The target is a bacterial glyoxalase.

Target sequence: MAKAKSAVPAGLHTVTPQLTLENAAQSIEWYKKALGAEEISRATGPDGKILHADLKIGNSHIYVNDAMMGGKGPKSLGGSPASFWIYVEDSDSVFNRAVAAGGRVADGPMGKMQDQFWGDRAGSLKDPEGYTWTIATRKEDLTPQEMKQRQDEWMKSSASRQPTHA

Starting nanobody sequence, numbered sequentially: QVQLQESGGGLVQAGGSLRLSCAASGTNFTIIAGGWYRQAPGKERELVAGIPFGSGLSYADSVKGRFTISRDNAKNTVYLQMNSLKPEDTAVYYCAVVVSLLGSLASLGYYWGQGTQVTVSS

Backbone model:
Amino acid sequence: MAKAKSAVPAGLHTVTPQLTLENAAQSIEWYKKALGAEEISRATGPDGKILHADLKIGNSHIYVNDAMMGGKGPKSLGGSPASFWIYVEDSDSVFNRAVAAGGRVADGPMGKMQDQFWGDRAGSLKDPEGYTWTIATRKEDLTPQEMKQRQDEWMKSSASRQPTHA
Amino acid sequence: QVQLQESGGGLVQAGGSLRLSCAASGTNFTIIAGGWYRQAPGKERELVAGIPFGSGLSYADSVKGRFTISRDNAKNTVYLQMNSLKPEDTAVYYCAVVVSLLGSLASLGYYWGQGTQVTVSS
């Protein structure tokens, strides 16, 4: 029983998301193929249920588990109140790969991969479980003033497109 | 290895109460999730109440307000308090737990008890 080398294990950060999935084995394959996830470990129980798996995505980790003992994932809940932002070298490449692997482009203005006013090239999609992932590459570093100006122009453009009620 | 022993089942009249206990025994483990399931003759096993990993308690709709799941980590025991019992609650009740072996999330086990009969007479 050796004393821990560090209170925060090497390779982890203070926050690690933990996701409940309804088909974790299948979703792990999607995370590997779409997001470049590396499976560090998995613990399997009856009927192949994933009790816990540790996945590394870039410099970060996520933990995943199958829904058990009353746990629920987004399919059962009708959505997820949380979403994930990931920064990658080429967001177009990762986004297209994720869709080809079975991800679904998210509804609304943030879904389509495009240059966003705040300097990211970003788009959002749902994984097979229904969690939302925004895949982004930082293209521009904006000053607070530049950010405000772009935000104001974006707000004006969105308002001018609304149809007029009869 | 971890073994589970259920107790507290038996015959009770409708409207009565029972308290089920699920005691886990073994070495170098910690319970991180637990649940009670039941199986009536000719039916599939169903979750009755659970303490899933992470947060919250979960109950089947048919038992909400009547049953309470709890646990005592010092005793490695998961409990199911069953009040206002109905004949429809008649089943074999099974405890299940997920345990961390050697204090590691990389080394988990999933264990079932052998079951305890609950019979509710009208």

All structures and binding outcomes here were computed rather than measured.

## Trial 1: G54N

The starting design served as the first reference. Its G54, in CDR2, had no consistent contact with the target. With G54N, the predicted interface was about as good as the reference's, and the mutation was not kept. The asparagine only grazed target Q18 and T20, probably too lightly for its amide to contribute.

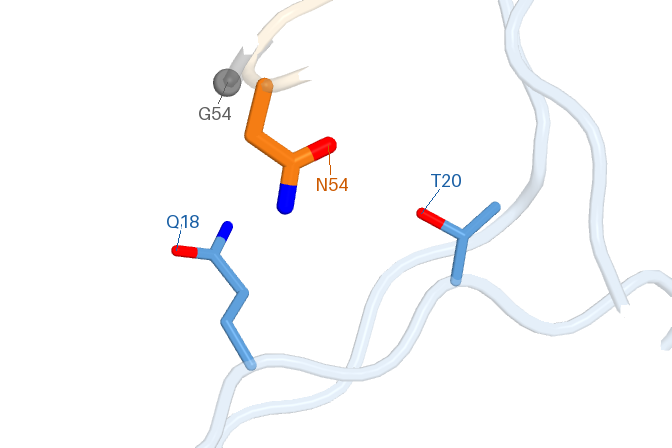
G54N beside target Q18 and T20, with the old side chain gray, the new one orange and target residues blue. These views use one predicted model apiece and draw its polar contacts as dashes; the text follows the consensus of the predictions, so the two can differ.

## Trial 2: P52S/L105T

Binder P52, in CDR2, rested on the target's loop glycines G70 and G71, while L105, in CDR3, lay against target H52 and Y63. Once P52S/L105T was introduced, predicted binding became far weaker, and the pair was dropped. The variant had no reliable modelled pose. Both mutations traded nonpolar packing surface for a small hydroxyl-bearing side chain, so either could have been responsible.

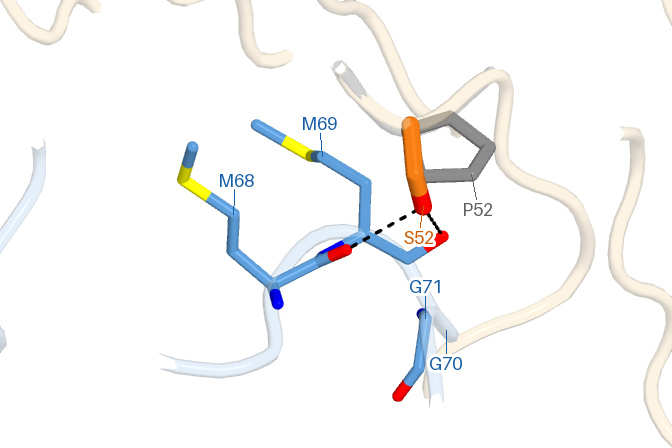
P52S with target M68, M69, G70 and G71.

## Trial 3: G50T/V97T

Binder G50 (CDR2) and V97 (CDR3) each brushed target M69. With G50T/V97T in place, binding was expected to weaken sharply, so the reference stayed. The complex could not be modelled with confidence. Threonine may have crowded the space that glycine left open, or added an unwelcome hydroxyl at position 97; the two effects could not be separated.

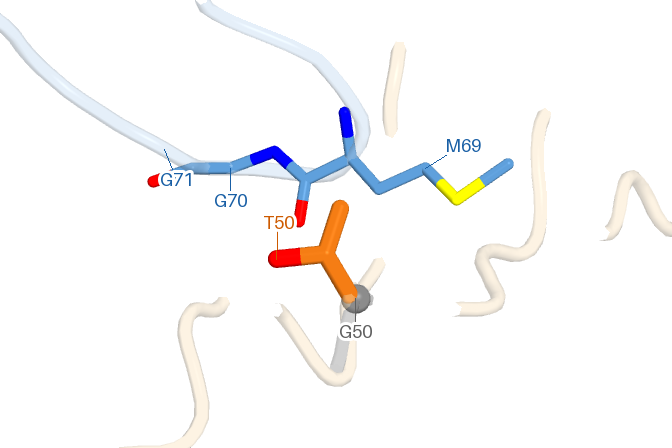
G50T, laid onto the earlier design's pose, with target M69, G70 and G71.

## Trial 4: L105D/G109D

Both mutations fell in CDR3, where L105 packed against target H52 and Y63 and G109 skimmed target L51. The L105D/G109D variant seemed, in the prediction, to bind far less strongly than the reference and was discarded. No dependable pose emerged. Burying a carboxylate where leucine had met aromatic rings would be costly, although G109D may have shared the blame.

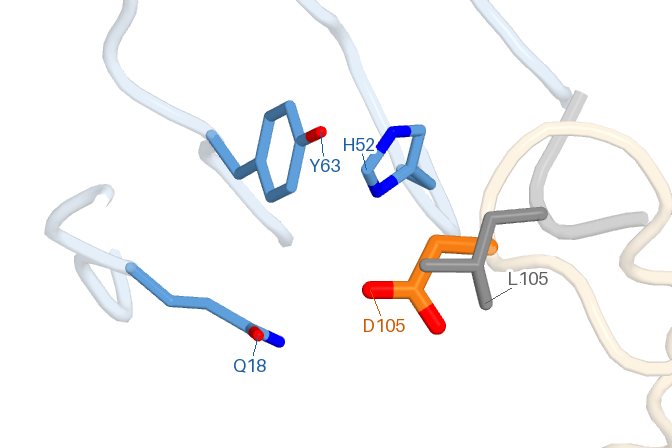
L105D with target Q18, H52 and Y63.

## Trial 5: A33V/P52D

Binder A33, in CDR1, lightly touched target M69, and P52 sat on target G70 and G71. A33V/P52D was predicted to be highly unfavorable for binding and was rejected. The binder's placement became uncertain. Glycines expose mostly backbone, which can lie against a proline ring but offers aspartate no countercharge. That made P52D a plausible cause, though it was not tested alone.

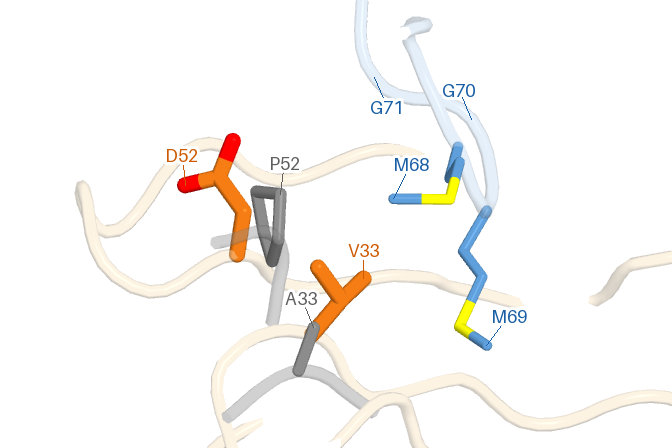
P52D and A33V with target M68, M69, G70 and G71.

## Trial 6: S58N/L108F

Binder S58, in CDR2, contacted target G70, and L108, in CDR3, covered the strand residues A43, L51 and H52 of the target. The S58N/L108F variant brought no predicted gain or loss and was set aside.

Both new residues kept their predecessors' partners. Elsewhere, binder Y37 and A96 gained packing on target M69, binder V98 shifted from M69 to M68, and binder L105 lost target H52. The interface apparently made room by rearranging, with no net benefit.

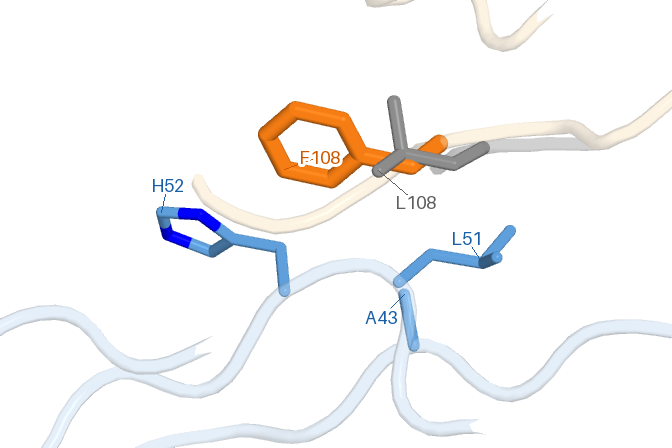
L108F with target A43, L51 and H52.

## Trial 7: F53E/G109Y

Binder F53, in CDR2, leaned on target Q18, while G109 was only just in contact with target L51. The computed interface of F53E/G109Y was roughly equal to the reference's, and neither mutation was retained. E53 hydrogen-bonded to Q18, Y109 still only skimmed L51, and binder V98 lost its packing on target M69. The new bond may merely have repaid the lost packing and the cost of stripping water from glutamate.

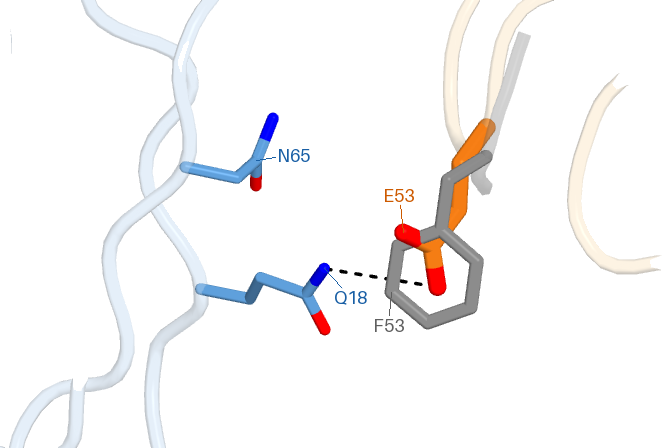
F53E with target Q18 and N65.

## Trial 8: F53I

This trial changed only binder F53, the ring lying against target Q18. Once F53I was introduced, the nanobody became a tighter binder in the prediction, and this variant became the reference. The isoleucine packed against target N65 instead. Because the mutation stood alone, the gain belonged to it: a compact, branched hydrophobe probably fitted this strand surface better than a flat ring or the glutamate tried earlier.

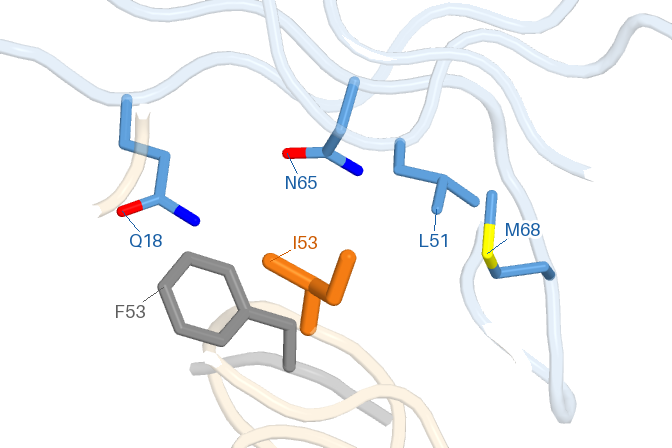
F53I with target Q18, L51, N65 and M68.

## Trial 9: A33V/V98I

Binder A33 grazed target M69, and V98, in CDR3, packed against the same methionine. With A33V/V98I added, binding was expected to weaken, so the F53I reference stood.

V33 now packed on M69, and I98 reached target L51 and M68 as well as M69. The extra contacts did not explain the loss. Enlarging two residues around one methionine may have overfilled the space, a reminder that more contact need not mean a better fit.

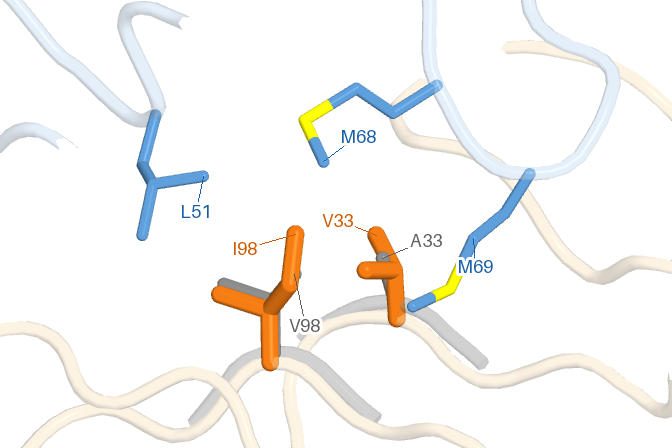
V98I and A33V with target L51, M68 and M69.

## Trial 10: I32Y/Y110F

Binder I32, in CDR1, made no lasting target contact, whereas Y110, in CDR3, lay among target P46, L51, M68 and M69. The I32Y/Y110F variant appeared in the model to bind more strongly than the reference, and both mutations joined F53I.

Y32 formed a hydrogen bond to target Q18. F110 kept the tyrosine's partners, although binder L108 lost target A43. The gain could have come from the new bond, from removing a hydroxyl in nonpolar surroundings, or from both.

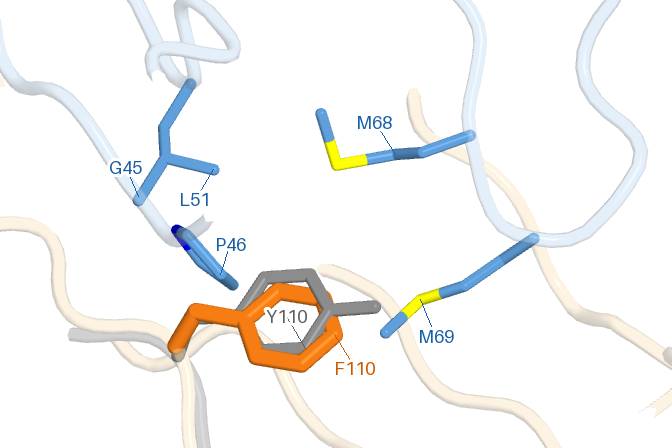
Y110F with target G45, P46, L51, M68 and M69.

## Trial 11: P52R

In the new reference, binder P52 nestled against target M69, G70 and G71. P52R was computed to be strongly unfavorable for binding and was dropped. The arginine only brushed target M68 and M69, the glycine packing disappeared, and neighboring binder I53 lost target N65. A long, charged side chain probably could not reproduce proline's close fit, and losing the rigid ring may also have loosened CDR2.

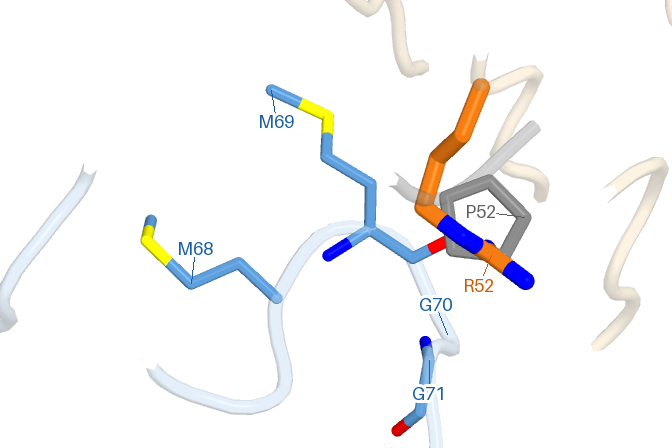
P52R with target M68, M69, G70 and G71.

## Trial 12: L105I/L108Y

Binder L105 contacted target H52 and Y63, and L108 contacted target L51 and H52. The L105I/L108Y variant was predicted neither to gain nor to lose, leaving the reference unchanged.

I105 had no stable target contact, Y108 added target A43 to the leucine's partners, and binder F110 lost target M68. The larger ring may have compensated for the disengaged isoleucine. Alternatively, the contacts at 105 mattered less than the earlier polar substitutions, each paired with another mutation, had suggested.

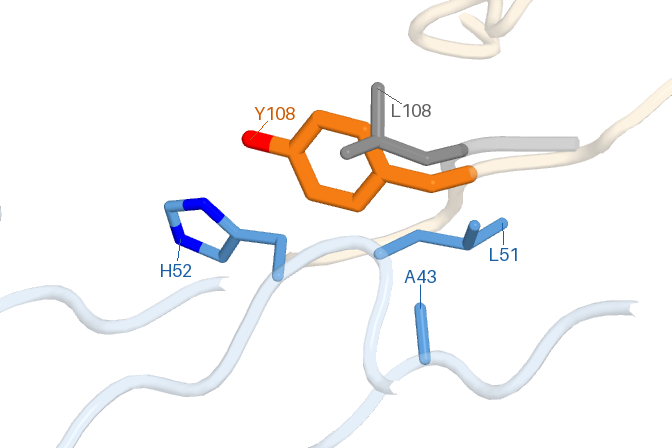
L108Y with target A43, L51 and H52.

## Trial 13: S55Q/G109E

Binder S55, in CDR2, did not consistently reach the target, and G109 grazed target L51. The predicted interface of S55Q/G109E was better than the reference's, so both mutations were carried forward with I32Y/F53I/Y110F.

Q55 hydrogen-bonded to target T20 and to the backbone of target K72, and packed on target G71. E109 remained marginal, while binder F110 lost target M68. Glutamine's length and amide let it bridge a strand and the loop, making it the likelier contributor, though no variant isolated it.

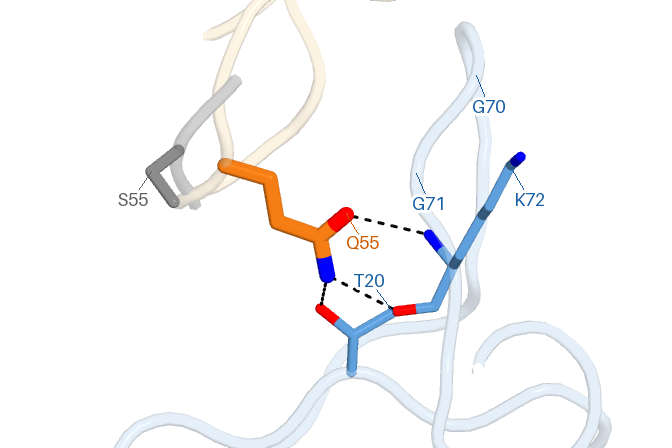
S55Q with target T20, G70, G71 and K72.

## Trial 14: P52H

Binder P52 still rested on target G70 and G71. Once P52H was introduced, the nanobody became a weaker predicted binder, and proline was retained. The histidine made only glancing contact with target N65 and M68. Binder Q55 also lost its hydrogen bond to target T20, and binder V98 lost target M69. As with arginine, a bulkier residue seemed to disturb its neighbors as well as forfeit the glycine contacts.

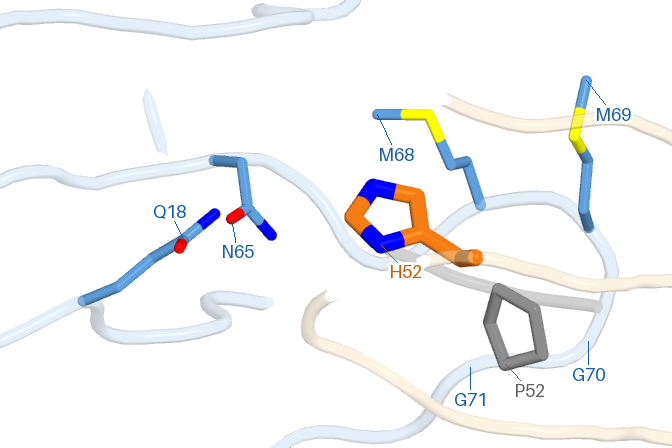
P52H with target Q18, N65, M68, M69, G70 and G71.

## Trial 15: L108N

Binder L108 lay against target L51 and H52. With L108N, binding was expected to stay about the same, and the leucine was kept. The asparagine no longer packed on H52, but stayed against L51 and hydrogen-bonded to its backbone. That bond plausibly offset the lost nonpolar contact. Together with the phenylalanine and tyrosine variants, this suggested a tolerant position.

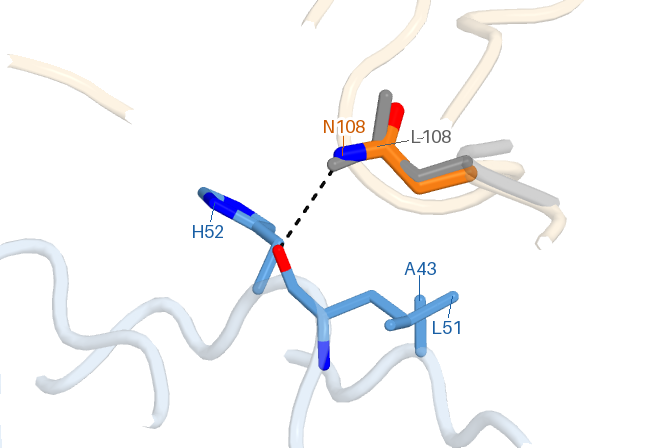
L108N with target A43, L51 and H52.

## Trial 16: G50N

Binder G50 sat in faint contact with target M69. The G50N variant seemed, by computation, to bind far less strongly than the reference and was rejected. It yielded no trustworthy pose. This single mutation echoed G50T/V97T: there may be no room for a side chain here, or CDR2 may need glycine's backbone freedom.

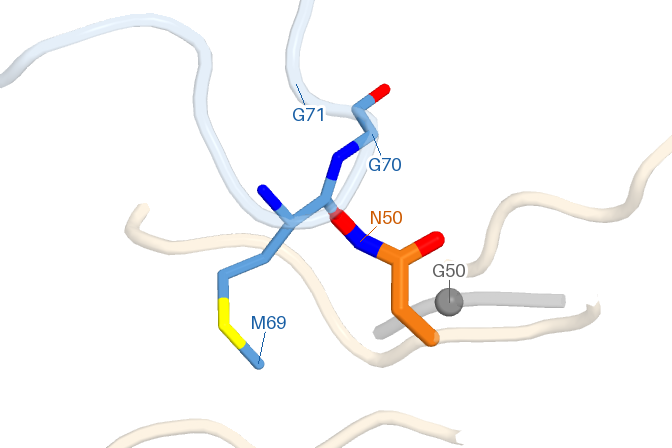
G50N with target M69, G70 and G71.

## The final design

The best design overall came from trial 13 and carried I32Y/F53I/S55Q/G109E/Y110F. It was predicted to bind far better than the start, with a confidently modelled interface.

Final sequence: QVQLQESGGGLVQAGGSLRLSCAASGTNFTIYAGGWYRQAPGKERELVAGIPIGQGLSYADSVKGRFTISRDNAKNTVYLQMNSLKPEDTAVYYCAVVVSLLGSLASLEFYWGQGTQVTVSS

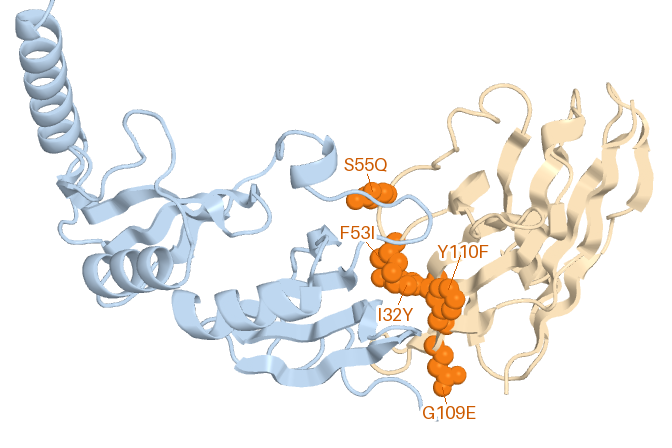
The whole final complex, with the target pale blue, the binder pale orange and side chains that differ from the start as orange spheres.

## What this target wants from a binder

The predictions favored a close fit around the target's M68–K72 loop. Binder L47, V98 and F110 packed on M69, and framework Y37 hydrogen-bonded to its backbone. Binder P52 and S58 lay against the loop glycines. Proline at 52 and glycine at 50 were the clearest residues to preserve, since every variant replacing either fared worse. Enlarging 33 and 98 together was also disfavored.

On the target's strands, the predictions favored a branched hydrophobe at binder 53 against N65. The improved designs also had polar side chains long enough to reach partners: Y32 to target Q18, and Q55 to target T20 and the K72 backbone. Each arrived with a second mutation, so its individual benefit remained an inference.

In CDR3, the favored arrangement placed an aromatic ring at 110 against target P46, L51 and M69, and leucine at 105 against target H52 and Y63. Isoleucine at 105 was tolerated alongside L108Y, but variants with threonine or aspartate there fared badly, making small polar residues a risk. Position 108 accepted aliphatic, aromatic and amide side chains, while 109 accommodated tyrosine or glutamate with little contact. The predictions thus allowed variety at these two positions, and argued against added bulk or charge where the binder met the target's glycines.